The target was the protein TusB from Moorella.

Target sequence: MLVLLTRSPFQRQDYRRNLQLAMTQPGSEVILIQDAVLALHKAPADYQEMVDQARVQGINFYALAADLEARGLDTKATYPGTRVIDYGEMVDLAVKHGKVL

Starting nanobody, numbered sequentially along the chain: EVQLVESGGGLVQPGGSLRLSCAASDYPFSTSPFGWYRQAPGKGREFVAAITSSGRTNYADSVKGRFTISRDNSKNTVYLQMNSLRAEDTAVYYCAAPKSPYEPGLYWGQGTQVTVSS

Predicted starting complex, target first:
């Protein structure tokens, strides 16, 4: 499945349920959009641990370049464990999975 | 070159125990999570257990209470203690770690065979 995270992990903790669901379905992927991209600048330790756990379970993480740019984050910077993508790549991921949360 | 090398597999009777080891080299071990996967003949590779750099663990439902993942940062080694083994646990067991940072996916070891048979 494809999971869209939209909120900063400092503001909301719904990422826990969403990442747990992704980890139950092999081949799931996660896109950070909107305020969720702020996690690439700074995130709670609990969030980072859950992301690390998801990554070792084969969950891939992406962040939307437009949302990084809108928040003043460098779209060409290195973000460990997360690939920066454009809208076209986001659409491709949505078509690939068919189920989006 | 990143290398993950599994060891400790073998033949064991049902109800028995084995301890698998995964030695990592050329990898940032102490700051990285690790996992164990297994693949039975004719089946896909399935998740078994994971451990974060802080030691937080997660298990597949089929192995909870029987398997324990652990790590030793001083030896760059991850372990899987397997107790109360069943015939259904027969598989090749693989160690896995996330690829670094620009690349989705996992590094894999070559695997170690575990066979549970009477």
């Amino acid at each position: 499945m494809l999971v869209l995270l939209t909120r900063s992990p400092f503001q909301r903790q719904d990422y826990r349920r969403n990442l747990q669901l992704a980890m139950t379905q092999p081949g799931s992927e996660v896109i950070l959009i909107q305020d969720a991209v702020l996690a690439l600048h700074k995130a709670p330790a609990d969030y980072q641990e859950m992301v690390d756990q998801a990554r070792v379970q084969g969950i891939n993480f992406y962040a939307l370049a437009a949302d990084l740019e809108a928040r003043g984050l460098d779209t060409k910077a290195t973000y460990p464990g997360t690939r920066v993508i454009d809208y076209g790549e986001m659409v491709d991921l949505a078509v690939k999975h068919g189920k989006v949360l | 070159e990143v290398q993950l090398v599994e060891s400790g597999g073998g033949l064991v009777q049902p109800g028995g125990s084995l301890r698998l080891s995964c030695a990592a080299s050329d990898y940032p071990f102490s700051t990285s999570p690790f996992g164990w996967y297994r693949q039975a003949p004719g089946k896909g590779r399935e998740f078994v257990a994971a451990i974060t750099s802080s030691g937080r663990t997660n298990y597949a439902d089929s192995v909870k209470g029987r398997f324990t993942i652990s790590r030793d940062n001083s030896k760059n080694t991850v372990y899987l203690q397997m107790n109360s083994l069943r015939a259904e646990d027969t598989a090749v067991y693989y160690c896995a770690a996330p690829k670094s940072p620009y690349e989705p996916g996992l590094y894999w070891g070559q695997g170690t065979q575990v066979t549970v048979s009477s």

All structures and binding outcomes described here were computed, and none rested on an experimental measurement.

## Variant 1: P104Y and L106I

Computationally, the binder carrying P104Y and L106I bound far less favorably than the starting nanobody, the first working design. In the binder's CDR3 loop, P104 had rested against target N60, and L106 against target V56 and G58. The variant could not be placed reliably, so neither mutation could be singled out.

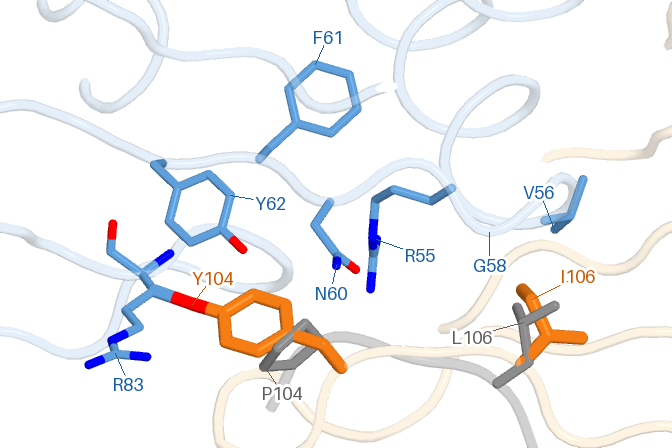
P104Y and L106I near target V56, G58 and N60, with old side chains in gray, new ones in orange and target residues in blue. Dashes in these pictures mark polar contacts in a single prediction; the text goes by what most predictions agree on, which may be fewer bonds.

## Variant 2: Y102G

The change Y102G tightened the binder's predicted hold on the target. The CDR3 tyrosine had packed against and hydrogen-bonded to target T78, whereas glycine formed a backbone-to-backbone hydrogen bond with target Y79. Binder L106 lost its packing against target G58. Glycine's flexibility may have let the main chain fit this target loop better. The variant became the working design.

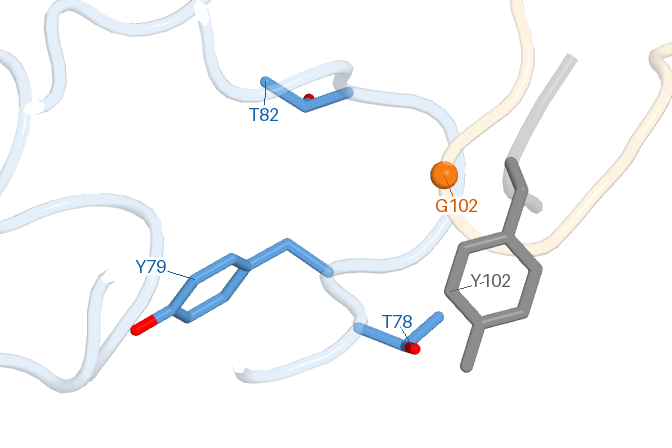
Y102G beside target T78, Y79 and T82.

## Variant 3: T52S and G102Y

The binder bearing T52S and G102Y was predicted to engage the target less tightly than the working design. In CDR2, serine kept the threonine's packing against target E49 but met target Q53 through a backbone hydrogen bond instead of packing. The restored tyrosine lay against target T78, giving up the bond to Y79, and binder G105 lost its backbone bond to target N60. Neither mutation was kept.

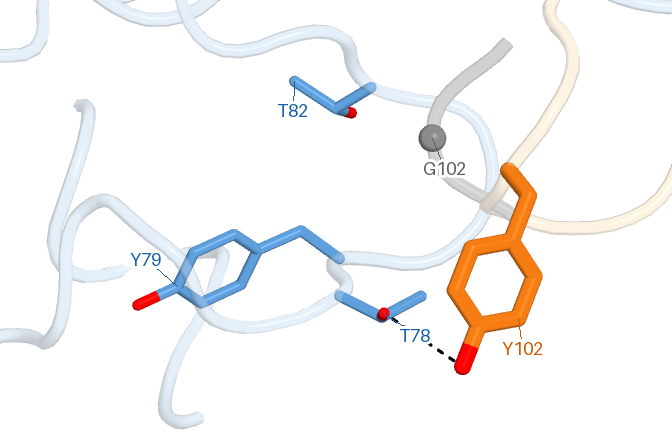
G102Y beside target T78, Y79 and T82.

## Variant 4: F34V and P101S

Incorporating F34V and P101S raised predicted affinity. Binder position 34, in CDR1, only grazed target V56 with either residue. In CDR3, proline's packing against target T78 gave way to a main-chain hydrogen bond between serine and target G81, perhaps helped by serine's freer backbone.

Binder Y37 gained a hydrogen bond to the target G58 backbone and binder A50 settled against target V56, while binder G102 lost its bond to target Y79. Both mutations were carried forward, their separate contributions unresolved.

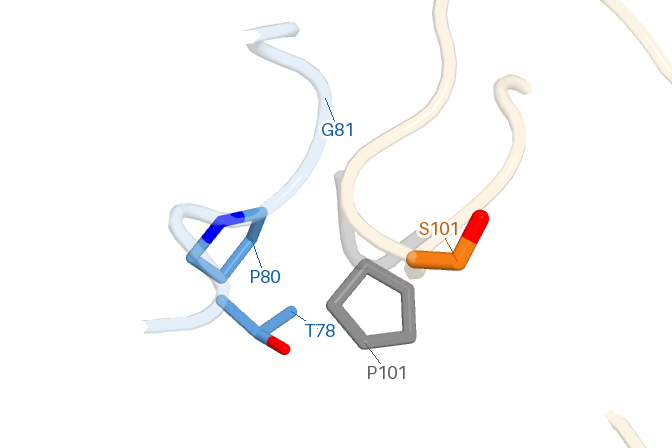
P101S with target T78, P80 and G81.

## Variant 5: P98A and G105T

Modelled binding by the P98A and G105T variant trailed far behind that of the working design. Binder P98 had covered target helix residues R55 and V56, but the smaller alanine reached only R55. Binder G105 had brushed target N60, whereas threonine found no stable contact. Binder P104 also lost target Y62 and R83, and binder R56 approached the like-charged target R16, although binder T52 gained packing against target Q53. The pair was discarded.

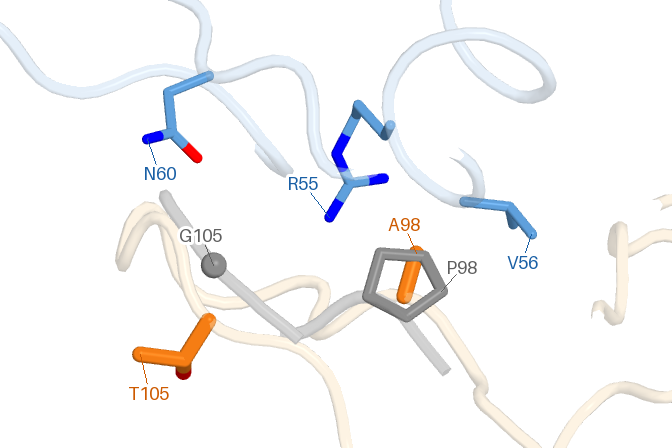
P98A and G105T with target R55, V56 and N60.

## Variant 6: E103R

In the calculations, the binder carrying E103R compared very unfavorably with the working design. This CDR3 position exchanged a marginal contact with target G81 for one with Q53 as the binder shifted. Binder Y37 lost its packing against target Q57 and its bond to G58, and binder N58 lost its packing against target Q53. The charge reversal may have disturbed the binder's placement, and it was dropped.

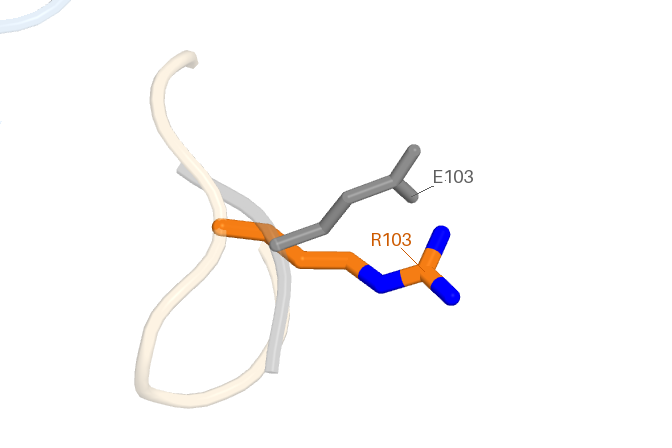
E103R, with the previous binder superimposed on the variant's pose.

## Variant 7: V34F and R56N

The combined effect of V34F and R56N was a tighter predicted hold. The restored phenylalanine, like valine, scarcely reached target V56. In CDR2, arginine had only skirted target E49, but asparagine hydrogen-bonded to it, suggesting that a short, well-placed donor suited this carboxylate better than a long, positive side chain. Both mutations entered the working design.

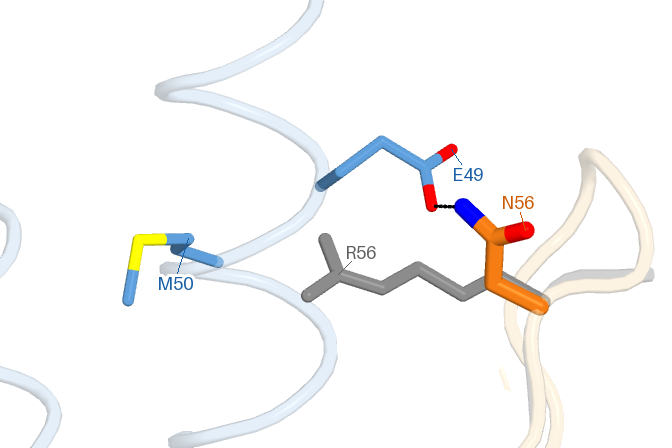
R56N near target E49 and M50.

## Variant 8: P33Y and P104N

The binder bearing P33Y and P104N was expected to engage the target far less tightly than the working design. Binder P33 had packed against target D52 and V56, and binder P104 against target strand residues N60, Y62 and R83. Replacing these compact, rigid rings may have spoiled the fit, but no dependable pose emerged to show how. Neither mutation was retained.

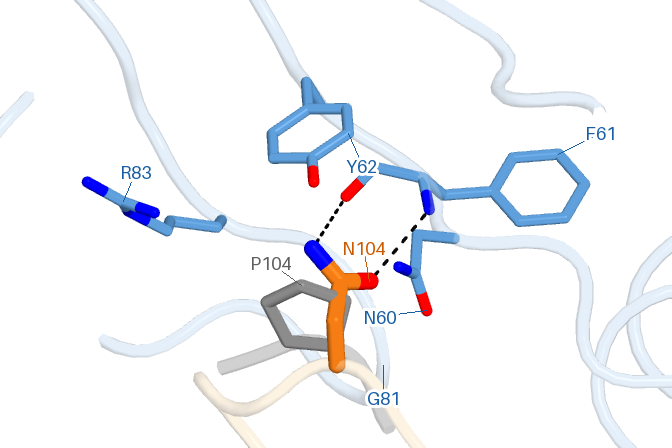
P104N near target N60, Y62 and R83.

## Variant 9: A50R and P104S

Introducing A50R and P104S sharply reduced computed affinity, and the binder docked differently. Binder A50 had packed against target V56 alone, whereas arginine also reached target G58 and hydrogen-bonded to N60 and the R55 backbone. Binder position 104 left the target strands for glancing contacts with E49 and Q53. The new bonds apparently did not offset the rearrangement, and the pair was set aside.

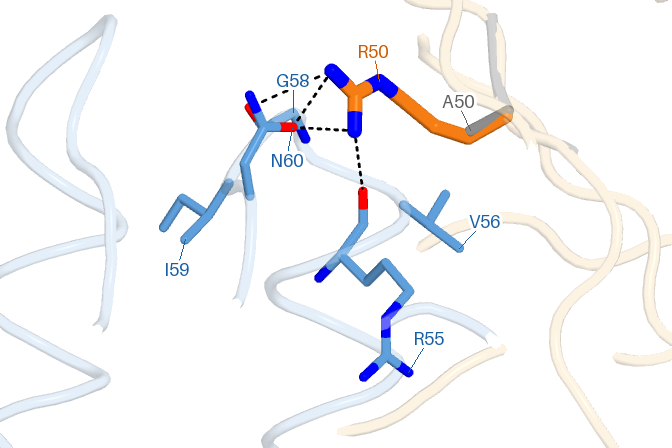
A50R with target R55, V56, G58 and N60, the previous binder being superimposed on the variant's pose.

## Variant 10: S54F and G102P

Predicted binding by the S54F and G102P variant fell short of that of the working design. Phenylalanine replaced a hydrogen bond to target E49 with packing, probably a poorer match for a carboxylate. Proline, like glycine, made only faint contacts. Binder S101 traded its bond to target G81 for contacts with Y79 and P80, binder L106 regained target G58, and binder P104 lost target Y62 and R83. Both mutations were dropped.

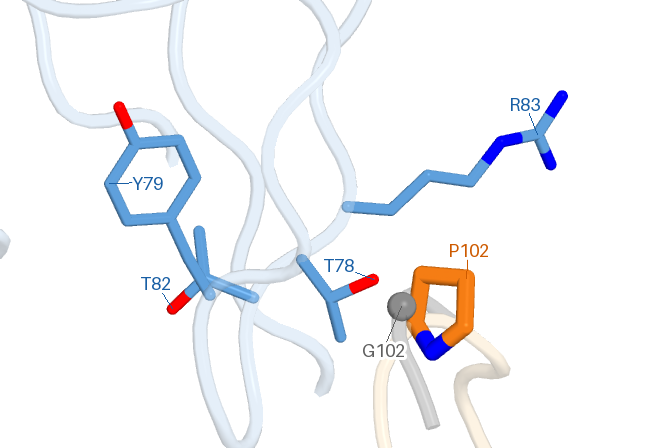
G102P with target T78, Y79, T82 and R83.

## Variant 11: N56R

Computationally, the binder carrying N56R bound less favorably than the working design. Arginine gave up the hydrogen bond to target E49, and binder A50 no longer packed against target V56. This single reversion isolated the benefit of asparagine, which was retained, and suggested that opposite charge alone was no substitute for a direct bond.

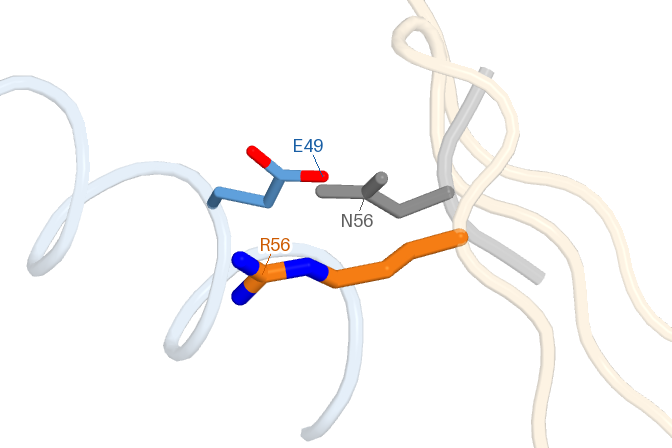
N56R beside target E49.

## Variant 12: L106Y

The change L106Y greatly loosened the binder's predicted hold. Leucine had sat lightly beside target R55, V56 and G58, and with tyrosine no trustworthy complex was obtained. The ring may have been too bulky, although the contacts could not establish this. Leucine was kept.

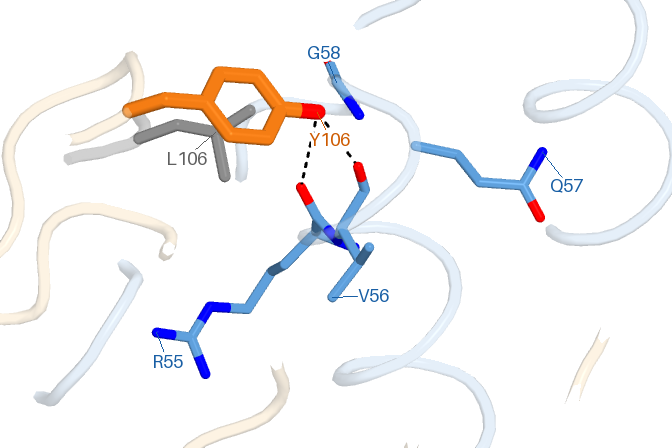
L106Y near target R55, V56, Q57 and G58.

## Variant 13: T52S

The binder bearing T52S was modelled as engaging the target far less tightly than the working design. Serine preserved the hydrogen bond to target E49 but not the packing. Farther away, binder Y37 and S101 lost their bonds to target G58 and G81, respectively, and binder P104 lost target R83. Threonine, whose methyl group may have helped seat the whole interface, stayed in place.

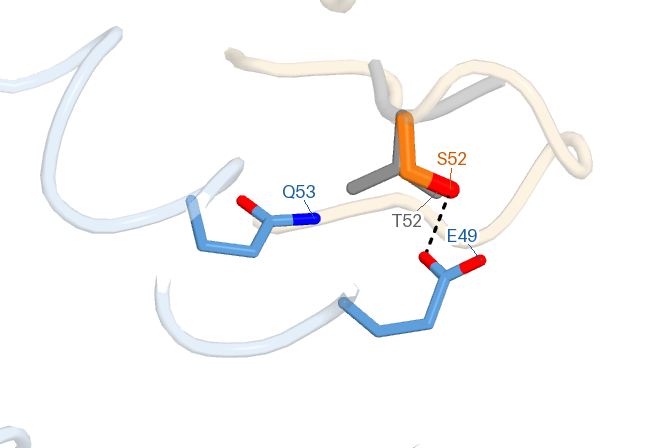
T52S with target E49 and Q53.

## Variant 14: E103D

Incorporating E103D lowered predicted affinity. Glutamate had lightly touched target G81, T82 and R83, and the shorter aspartate brushed only G81 and R83. Since the charge was preserved and binder G102 even gained a main-chain bond with target R83, the contacts did not explain the decline. The mutation was not adopted.

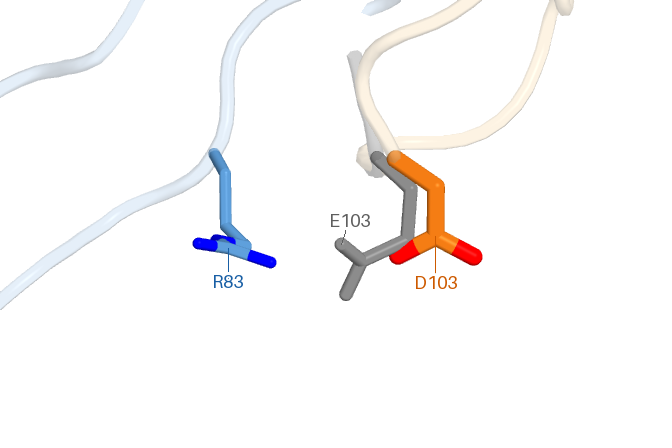
E103D beside target R83.

## Variant 15: S53H and L106Y

Computed binding by the S53H and L106Y variant lagged far behind that of the working design. Binder S53 had only grazed target E49, as binder L106 had target R55, V56 and G58, and the variant had no reliable placement. L106Y alone had behaved similarly, so the histidine's effect remained unknown. Neither was kept.

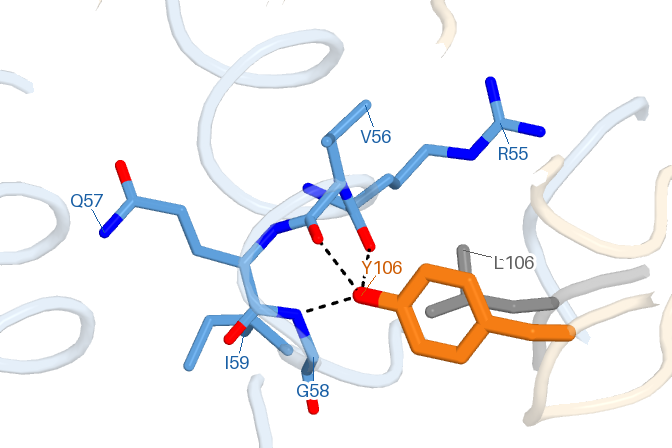
L106Y alongside target R55 through I59.

## Variant 16: S54A

In the calculations, the binder carrying S54A bound comparably to the working design. Serine had hydrogen-bonded to target E49, and alanine both packed against that residue and made a backbone hydrogen bond to it. The hydroxyl therefore appeared dispensable, though the working design was left unchanged.

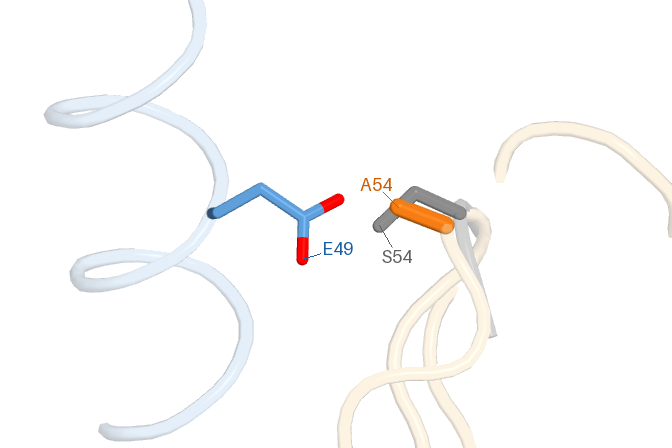
S54A beside target E49.

## Variant 17: S53K

The change S53K left the predicted hold neither tighter nor looser. Serine had brushed target E49, and lysine only skimmed target Q48, E49 and D52. Its positive charge formed no salt bridge with the nearby acids, which may explain the lack of benefit. Serine was retained.

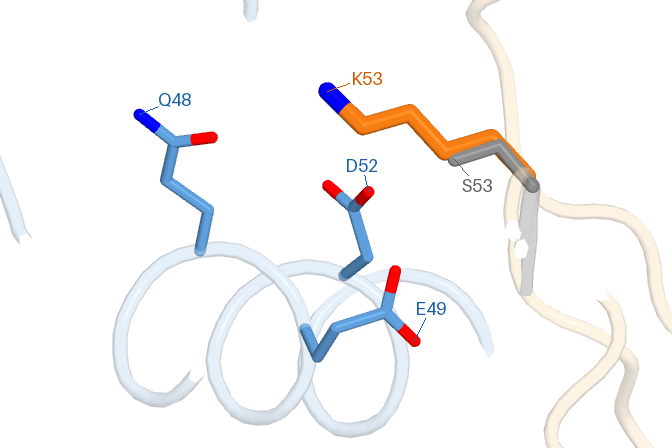
S53K near target Q48, E49 and D52.

## Variant 18: G105E

The binder bearing G105E was predicted to engage the target far less tightly than the working design. Both residues made only slight contact with target N60, so the contacts offered no explanation. Together with the variant containing G105T, the result suggested that CDR3 needed glycine's small size or backbone freedom here. The mutation was discarded.

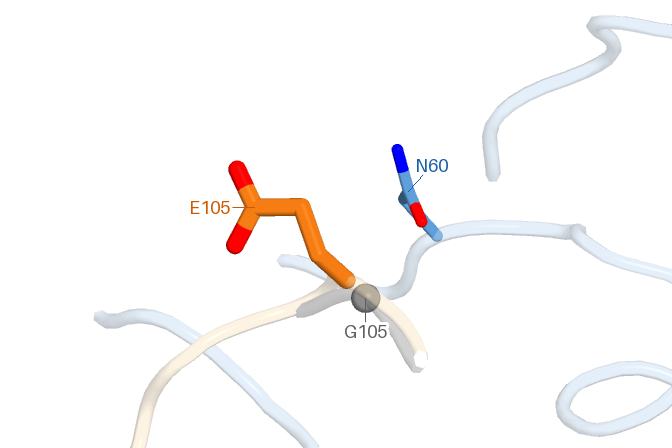
G105E beside target N60.

## The final design and the target's preferences

The best design overall was variant 7, which was predicted to bind far better than the starting nanobody, through a confidently modelled interface. With F34 restored, it differed from the start by R56N, P101S and Y102G.

Final sequence: EVQLVESGGGLVQPGGSLRLSCAASDYPFSTSPFGWYRQAPGKGREFVAAITSSGNTNYADSVKGRFTISRDNSKNTVYLQMNSLRAEDTAVYYCAAPKSSGEPGLYWGQGTQVTVSS

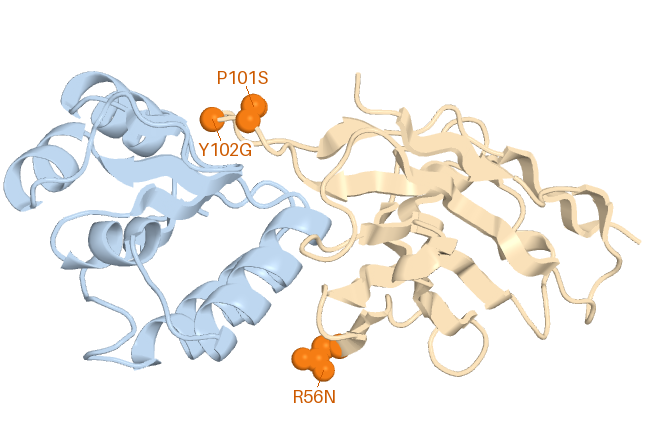
The final complex, with the target in pale blue, the binder in pale orange and side chains that differ from the start as orange spheres.

Along the target helix, the predictions favored compact nonpolar binder residues, P33, A50 and P98, around target V56. The binder's framework aromatics Y37 and F47 packed against target Q57, to which binder N58 hydrogen-bonded, and Y37 also bonded to the target backbone from V56 to G58. Target E49 was best served by short, neutral hydrogen-bond donors, particularly binder T52 and N56, while binder positions 53 and 54 tolerated lysine and alanine, respectively.

In the binder's CDR3, the predictions favored glycine at 102 and 105, in a loop where S101 paired with the target G81 backbone and P104 lay against target N60, Y62 and R83. They disfavored the binder mutations T52S, N56R, E103R, E103D, G105E and L106Y, so even conservative changes, or changes to residues that hardly met the target, could be costly. They also disfavored every variant that replaced binder P33, A50, P98 or P104, although those positions were changed only alongside another mutation.